The target is a type II toxin-antitoxin system RelE/ParE family toxin from Aequorivita.

Target sequence: MDFNLEFSREADIEFNTIDCFFCAIGVGARFHKDFHLQMMRIQSNPFQFQVRYGDIRIVHLKDFKYSIHYNVVNETITVLRILNQHQSY

Starting nanobody, numbered sequentially along the chain: QVQLQESGGGLVQPGGSLRLSCAASGLIFNVVGYGWFRQAPGKEREFVAMIYPTGGDTDYADSVKGRFTISRDNGKNTVYLQMDSLKPEDTAVYYCAAQRELGRRDGRIRFYISWGQGTQVTVSS

Structure prediction before any mutation:
Amino acid sequence: MDFNLEFSREADIEFNTIDCFFCAIGVGARFHKDFHLQMMRIQSNPFQFQVRYGDIRIVHLKDFKYSIHYNVVNETITVLRILNQHQSY
Amino acid sequence: QVQLQESGGGLVQPGGSLRLSCAASGLIFNVVGYGWFRQAPGKEREFVAMIYPTGGDTDYADSVKGRFTISRDNGKNTVYLQMDSLKPEDTAVYYCAAQRELGRRDGRIRFYISWGQGTQVTVSS
């Protein structure tokens, strides 16, 4: 069971901004590992996380205060936003 | 496409060890991570371990830390999972996974995940 995963424009911008910040303070590799782990979890079973708003599901990073907001339509997972956990969505 | 073939599963007593192998072939140059996942009967598939091709960094689920070790063959496209101090709770079908990153030229990141067929691990007295 293969799900395609893509980023929205907002999520692309957010990922690059967050990645750049963490690389600048010396923890970029740790952020990448955490992010890719959560991405693999989403792709392994995108329905394991509850719908929170509309059709949006949320996964929290393990070691960083960020969350991945995504939905699933047919066989496509779309990462919609990557938001700091201090923000309400 | 990436093809993944697992091997090394079987029946083992508690406290025993097994080594799983996952041979990767096909278009592997854009793989950003290899992982092992497992699924016990009636349960959802869960993360076990991940290894990153660049740098060889690893990550583990808390339930297997200190007992399982993921590794890659240098220069070969094989990922291993060494499982020590096995418990009945480790009984599951173990799947190899490869996550590929595609499509950055159009400004959108896309990921595909390829799964193996799974190999059964049974830990029983």
């Amino acid at each position: 069971m293969d799900f395609n995963l893509e980023f929205s424009r907002e999520a692309d911008i957010e990922f690059n901004t967050i990645d750049c910040f963490f690389c600048a303070i010396g923890v970029g590799a740790r952020f990448h590992k955490d992010f890719h782990l959560q991405m693999m979890r989403i792709q392994s079973n995108p329905f394991q996380f509850q719908v929170r708003y509309g059709d949006i599901r949320i996964v929290h990073l393990k070691d960083f205060k960020y969350s991945i907001h995504y939905n699933v339509v047919n066989e496509t997972i779309t990462v919609l936003r990557i938001l700091n956990q201090h923000q309400s969505y | 496409q990436v093809q993944l073939q697992e091997s090394g599963g079987g029946l083992v007593q508690p406290g025993g060890s097994l080594r799983l192998s996952c041979a990767a072939s096909g278009l592997i140059f854009n793989v950003v991570g290899y992982g092992w996942f497992r699924q016990a009967p009636g349960k959802e598939r869960e993360f076990v371990a991940m290894i990153y091709p660049t740098g060889g960094d690893t990550d583990y689920a808390d339930s297997v830390k200190g007992r399982f070790t993921i590794s890659r063959d240098n220069g070969k496209n094989t990922v291993y999972l060494q499982m020590d101090s096995l418990k009945p709770e480790d009984t599951a079908v173990y799947y190899c996974a490869a996550q590929r990153e595609l499509g950055r030229r159009d400004g959108r990141i896309r990921f595909y995940i390829s799964w193996g067929q799974g190999t059964q691990v049974t830990v029983s007295s």

All structures and binding outcomes here are computed predictions, with no experimental measurements behind them.

Round 1. Is predicted binding preserved, improved or reduced following Gly107Arg in the binder's CDR3?

Result: Reduced. A flexible glycine becomes a long, positive residue, but neither version docks reliably, so contacts cannot explain the loss.

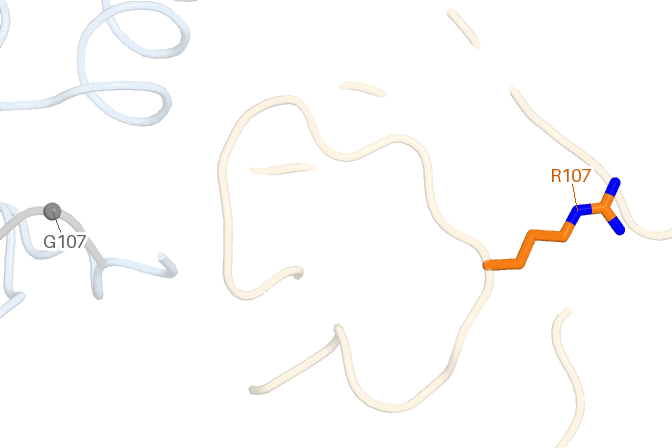
Gly107Arg, with the old binder laid onto the new pose (old side chain gray, new orange); target residues, blue in other close-ups, are too distant to draw. In every panel, a dashed line is a polar contact in that particular model; the discussion ignores those that don't recur across predictions.

Round 2. Would Ile109Phe in CDR3 likely compromise the binder's hold on the target?

Result: Unlikely; the predicted hold stays about the same. Exchanging a branched hydrophobic side chain for a ring leaves the binder's placement uncertain, and the replacement is not kept.

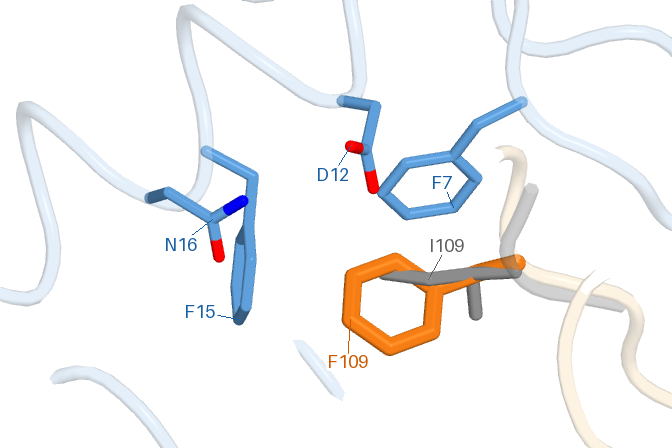
Ile109Phe, with target Phe7, Asp12, Phe15 and Asn16.

Round 3. How would Ala97Val/Gly107Ser/Phe111Asn/Ser114Ile, all in CDR3, change engagement with the target?

Result: It weakens predicted engagement. Without a trustworthy model of the complex, the loss cannot be traced to any contact.

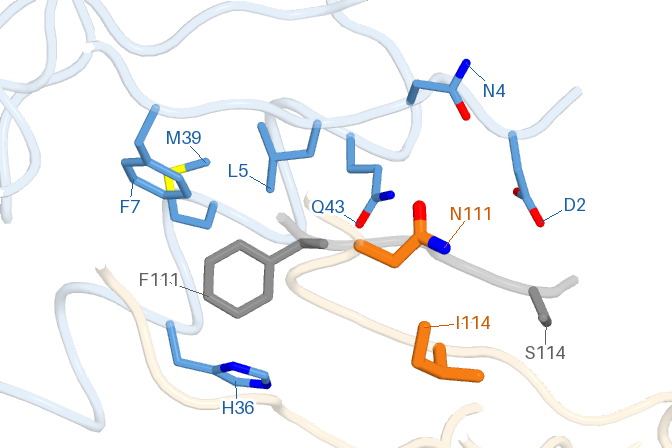
Phe111Asn/Ser114Ile, with target residues including Leu5, Phe7, His36 and Met39.

Round 4. True or false: the CDR3 variant Arg108Asn is predicted to bind less tightly than the best design so far.

Result: True. The loop loses a positive charge, but the docking is too uncertain to show whether that is the cause.

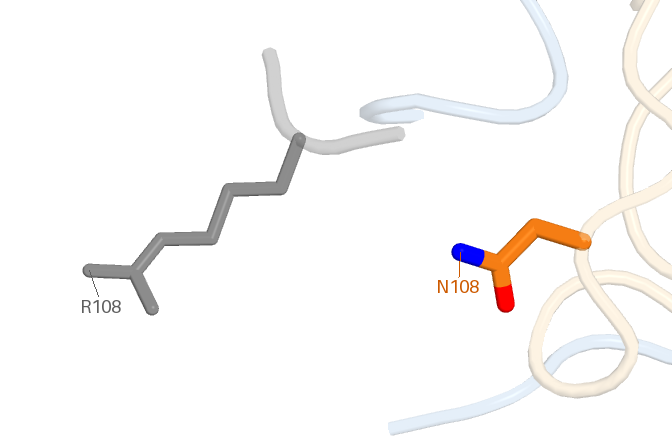
Arg108Asn, with the old binder laid onto the new pose and no target residue near enough to draw.

Round 5. Does Val32Asn/Asp59Tyr/Gly107Asn/Arg110Asn, spanning all three CDRs, compromise recognition of the target?

Result: Yes, predicted recognition suffers. Again, no dependable interface is available to explain why.

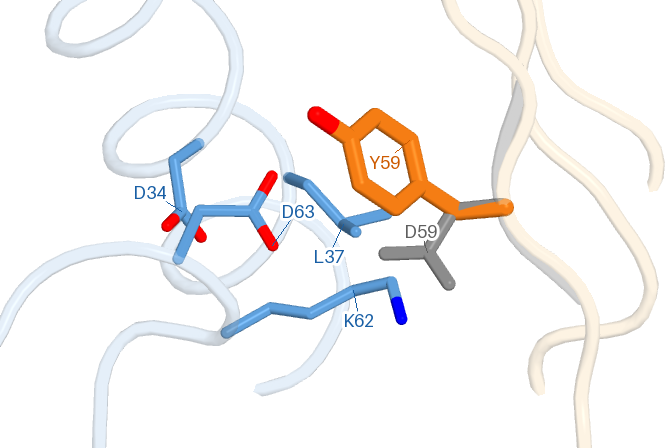
Asp59Tyr, with the old binder laid onto the new pose, beside target Asp34, Leu37, Lys62 and Asp63.

Round 6. Is modelled binding preserved, improved or reduced following Tyr52Ile/Arg104Asp/Arg110Pro/Ile113Arg in CDR2 and CDR3?

Result: Reduced. These replacements redistribute charge and add a backbone-restricting proline, but their effects on contacts are unknown because the binder's position remains unresolved.

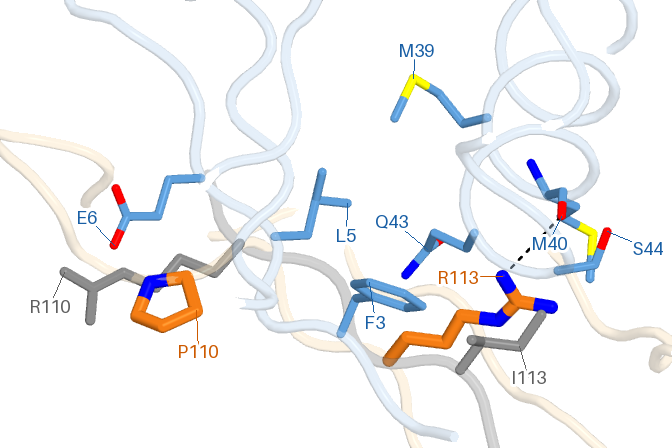
Arg110Pro/Ile113Arg, with target residues including Leu5, Glu6, Met40 and Gln43.

Round 7. Would Val32Leu/Gly107Leu/Arg108Phe/Ile113Leu in CDR1 and CDR3 likely loosen the binder's hold?

Result: Unlikely; the computed hold is roughly unchanged. The added hydrophobic surface yields no clear binding mode, and the starting nanobody remains the best design so far.

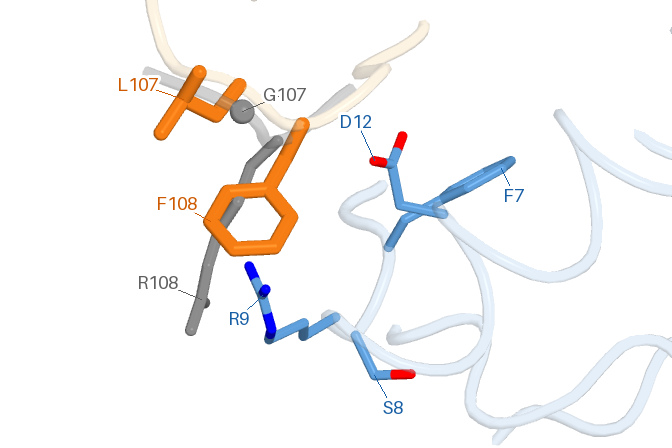
Gly107Leu/Arg108Phe, with target Phe7, Ser8, Arg9 and Asp12.

Round 8. How would Tyr112Arg in CDR3 change engagement with the target?

Result: It greatly strengthens predicted engagement and is carried forward. Where the tyrosine version could not be placed reliably, Arg112 hydrogen-bonds to and rests against target Asn4. Its long, flexible side chain, rich in hydrogen-bond donors, plausibly suits that strand residue's amide. In this complex, binder Ile109 and Phe111 pair backbone to backbone with target Phe7 and Leu5, laying CDR3 along the strand.

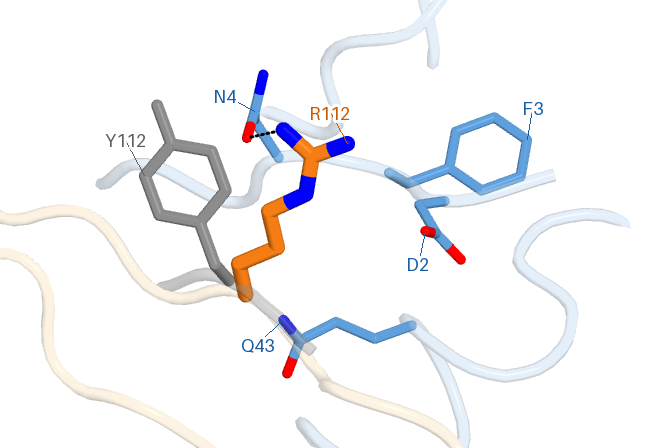
Tyr112Arg, with target Asp2, Phe3, Asn4 and Gln43.

Round 9. True or false: the CDR3 variant Ala97Phe/Arg104His/Ile109Trp/Arg112Lys is expected to bind less tightly than the best design so far.

Result: True, by a wide margin, and it is dropped. Beforehand, binder Ala97 grazes target Met40, Arg104 forms a salt bridge with target Asp12, Ile109 lies against target Phe7, and Arg112 bonds to target Asn4. Afterwards, no reliable docking remains. Lysine may not reproduce arginine's hydrogen bonding, or the larger rings may crowd the interface, but the four effects cannot be separated.

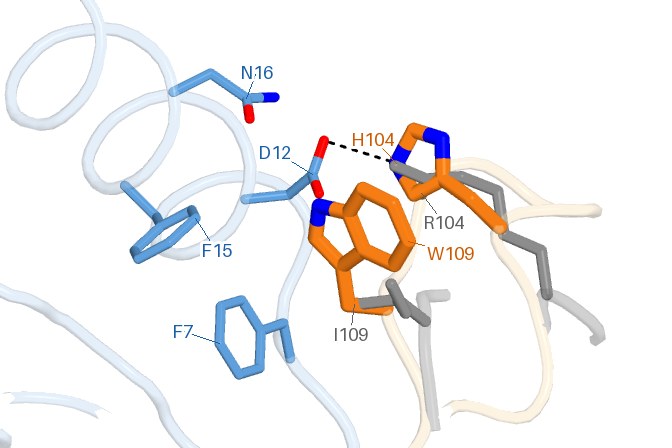
Arg104His/Ile109Trp, with target Phe7, Asp12, Phe15 and Asn16.

Round 10. Does Tyr52Met in CDR2 compromise recognition of the target?

Result: No, predicted recognition improves, and Met52 is kept. The tyrosine touches target Lys33 and His36 and hydrogen-bonds to the former's backbone. Methionine gives up that bond but lies against His32, Lys33 and His36 on the target helix.

Its flexibility may let neighbouring residues settle closer: binder Val32 now meets target His36, while binder Asp57 touches target Lys33 and binder Asp59 forms a salt bridge with that lysine.

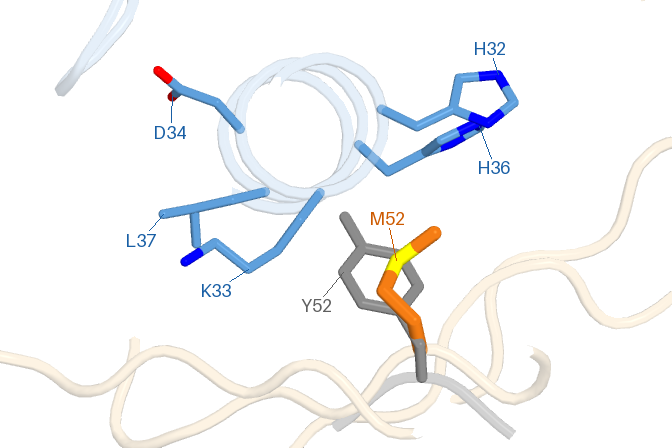
Tyr52Met, with target His32, Lys33, Asp34, His36 and Leu37.

Round 11. Is predicted binding preserved, improved or reduced following Gly33Tyr/Asp57Gly/Arg104Tyr/Phe111Tyr, across all three CDRs?

Result: Improved, and all four are carried forward. Binder Gly33 only brushes target Met40, whereas Tyr33 covers target His32, Lys33 and His36, hydrogen-bonding to His32 and the Lys33 backbone. Binder Gly57 retains little of the aspartate's contact with target Lys33. Tyr104 trades the salt bridge to target Asp12 for a hydrogen bond and close packing. Tyr111 keeps its backbone pairing and its contacts with target Leu5, Phe7 and Met39, and adds target His36.

Meanwhile, binder Val32 loses target His36, and binder Met52 loses target His32 and Lys33. Tyrosine's ring and hydroxyl may suit this partly polar surface, but no single replacement can be credited.

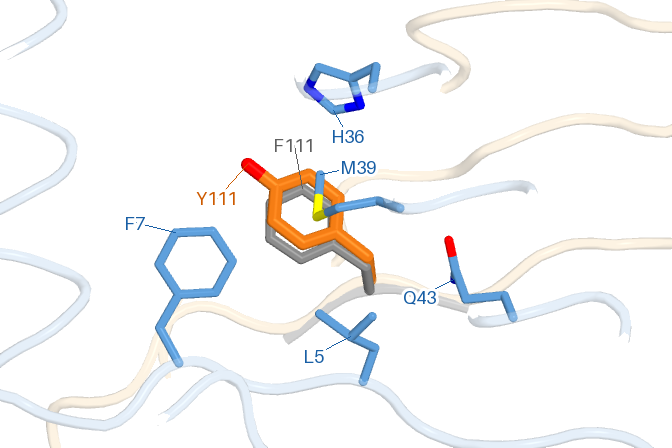
Phe111Tyr, with target Leu5, Phe7, His36, Met39 and Gln43.

Round 12. Would Gln99Leu in CDR3 likely compromise the binder's hold?

Result: Yes, the predicted hold weakens sharply, so Gln99 stays. Glutamine rests on target Met40 and hydrogen-bonds to target Gln43. Leucine touches target His36 and Met40 but cannot make that bond. Binder Tyr33 also loses its packing and hydrogen bond with target Lys33, and binder Met50 loses target His36. The amide therefore seems to help position the binder on the helix.

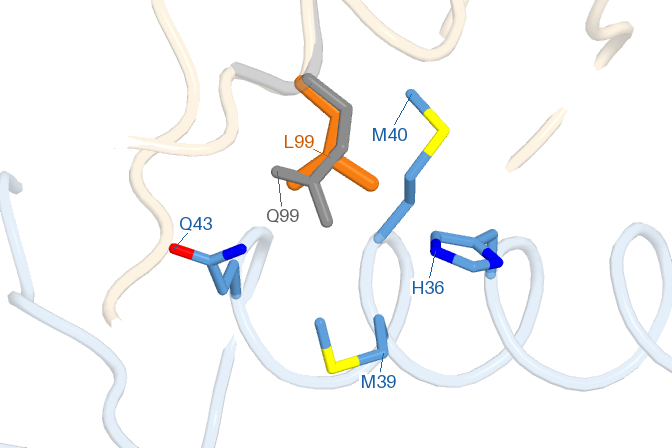
Gln99Leu, with target His36, Met39, Met40 and Gln43.

Round 13. How would Arg108Tyr in CDR3 change engagement with the target?

Result: It weakens modelled engagement and is not kept. Arginine lies along target Glu6 and Phe7, forming a salt bridge with the glutamate. The neutral tyrosine instead contacts target Ser8 and Arg9, which apparently does not make up for the lost charge pair.

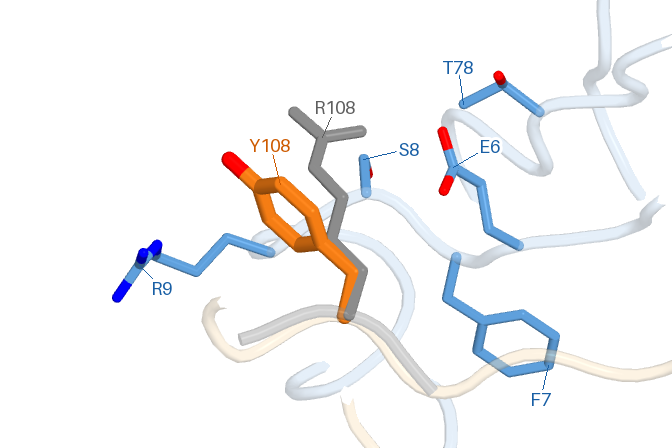
Arg108Tyr, with target Glu6, Phe7, Ser8, Arg9 and Thr78.

Round 14. True or false: Tyr33Gly/Met52Tyr/Tyr104Arg/Ile113Ala, involving all three CDRs, gives weaker predicted binding than the best design so far.

Result: True; predicted binding is far weaker, and the variant is dropped. Binder Gly33 has no stable contact, forfeiting the tyrosine's interactions with target His32, Lys33 and His36. Binder Met52 has no steady partner by this stage, whereas Tyr52 touches target Lys33 and His36 and bonds to the backbones of target Lys33 and Leu37. Arg104 restores the salt bridge to target Asp12 in place of the tyrosine's hydrogen bond. Ala113 keeps the isoleucine's contact with target Gln43 but loses target Met40, while binder Met50 gains that methionine and loses target Lys33.

Lost packing at binder positions 33 and 113 may outweigh the gains, though neither replacement is tested alone.

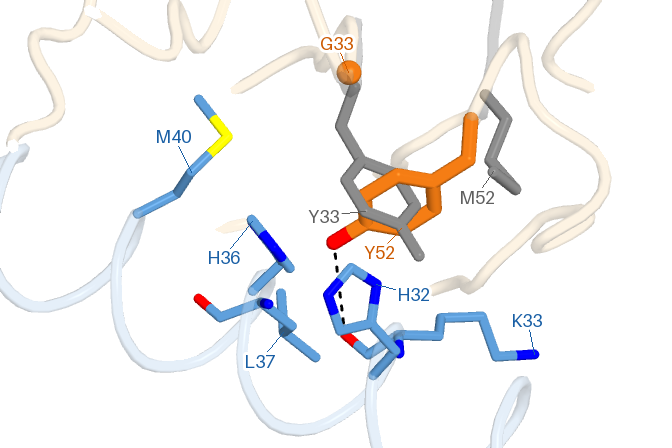
Tyr33Gly/Met52Tyr, with target His32, Lys33, His36, Leu37 and Met40.

Round 15. Does Ile109Leu in CDR3 compromise recognition of the target?

Result: No, predicted recognition is essentially unaffected, and Ile109 stays. Leucine loses the packing against target Phe7 but keeps the backbone hydrogen bond, suggesting that this packing is dispensable while the strand pairing holds.

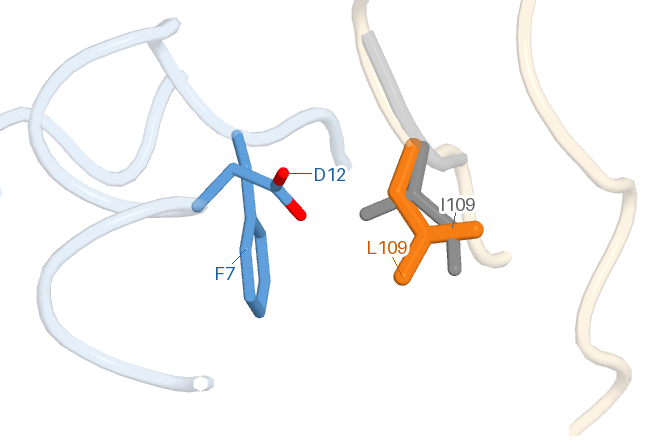
Ile109Leu, with target Phe7 and Asp12.

Round 16. Is computed binding preserved, improved or reduced following Ile113Glu in CDR3?

Result: Greatly reduced, so the replacement is discarded. Isoleucine sits against target Met40 and Gln43, whereas the glutamate variant cannot be docked with confidence. A likely reason is the cost of burying a charge beside the hydrophobic methionine.

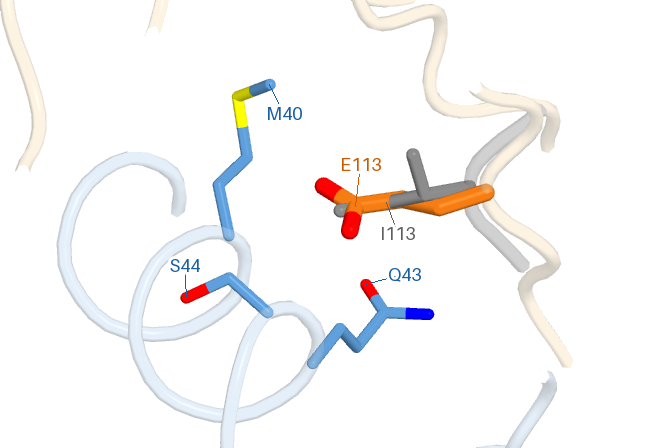
Ile113Glu, with target Met40, Gln43 and Ser44.

The best design overall comes from round 11 and carries Gly33Tyr/Tyr52Met/Asp57Gly/Arg104Tyr/Phe111Tyr/Tyr112Arg. It is predicted to bind far better than the starting nanobody, through a confidently modelled interface.

Final sequence: QVQLQESGGGLVQPGGSLRLSCAASGLIFNVVYYGWFRQAPGKEREFVAMIMPTGGGTDYADSVKGRFTISRDNGKNTVYLQMDSLKPEDTAVYYCAAQRELGYRDGRIRYRISWGQGTQVTVSS

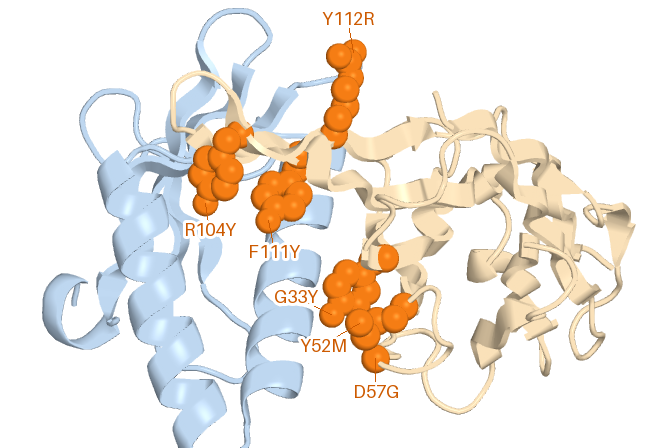
The whole final complex, target pale blue and binder pale orange, with side chains that differ from the start as orange spheres.

The predictions favor a binder that grips both a strand and a helix of the target. Along the strand, they favor backbone pairing through binder positions 109 and 111, with isoleucine or leucine at 109 and an aromatic ring at 111. Arginine suits position 112, beside target Asn4, and position 108, opposite target Glu6. Position 104 accommodates tyrosine or arginine as a partner for nearby target Asp12.

Against the helix, they favor a hydrogen-bonding Gln99 and a hydrophobic Ile113 on the binder, facing target Met40 and Gln43. Binder Tyr33 covers target His32, Lys33 and His36, though its support comes only from combined replacements. Binder Met52 helps when introduced but ends without a steady contact. Binder Phe37, Phe47, Met50 and Trp115 add packing that no round tests.

The predictions argue against leucine at binder position 99, glutamate at 113, tyrosine at 108, and combinations that shrink both 33 and 113. Extra hydrophobic surface appears to be a poor trade here for a well-placed hydrogen bond or salt bridge at 99 or 108.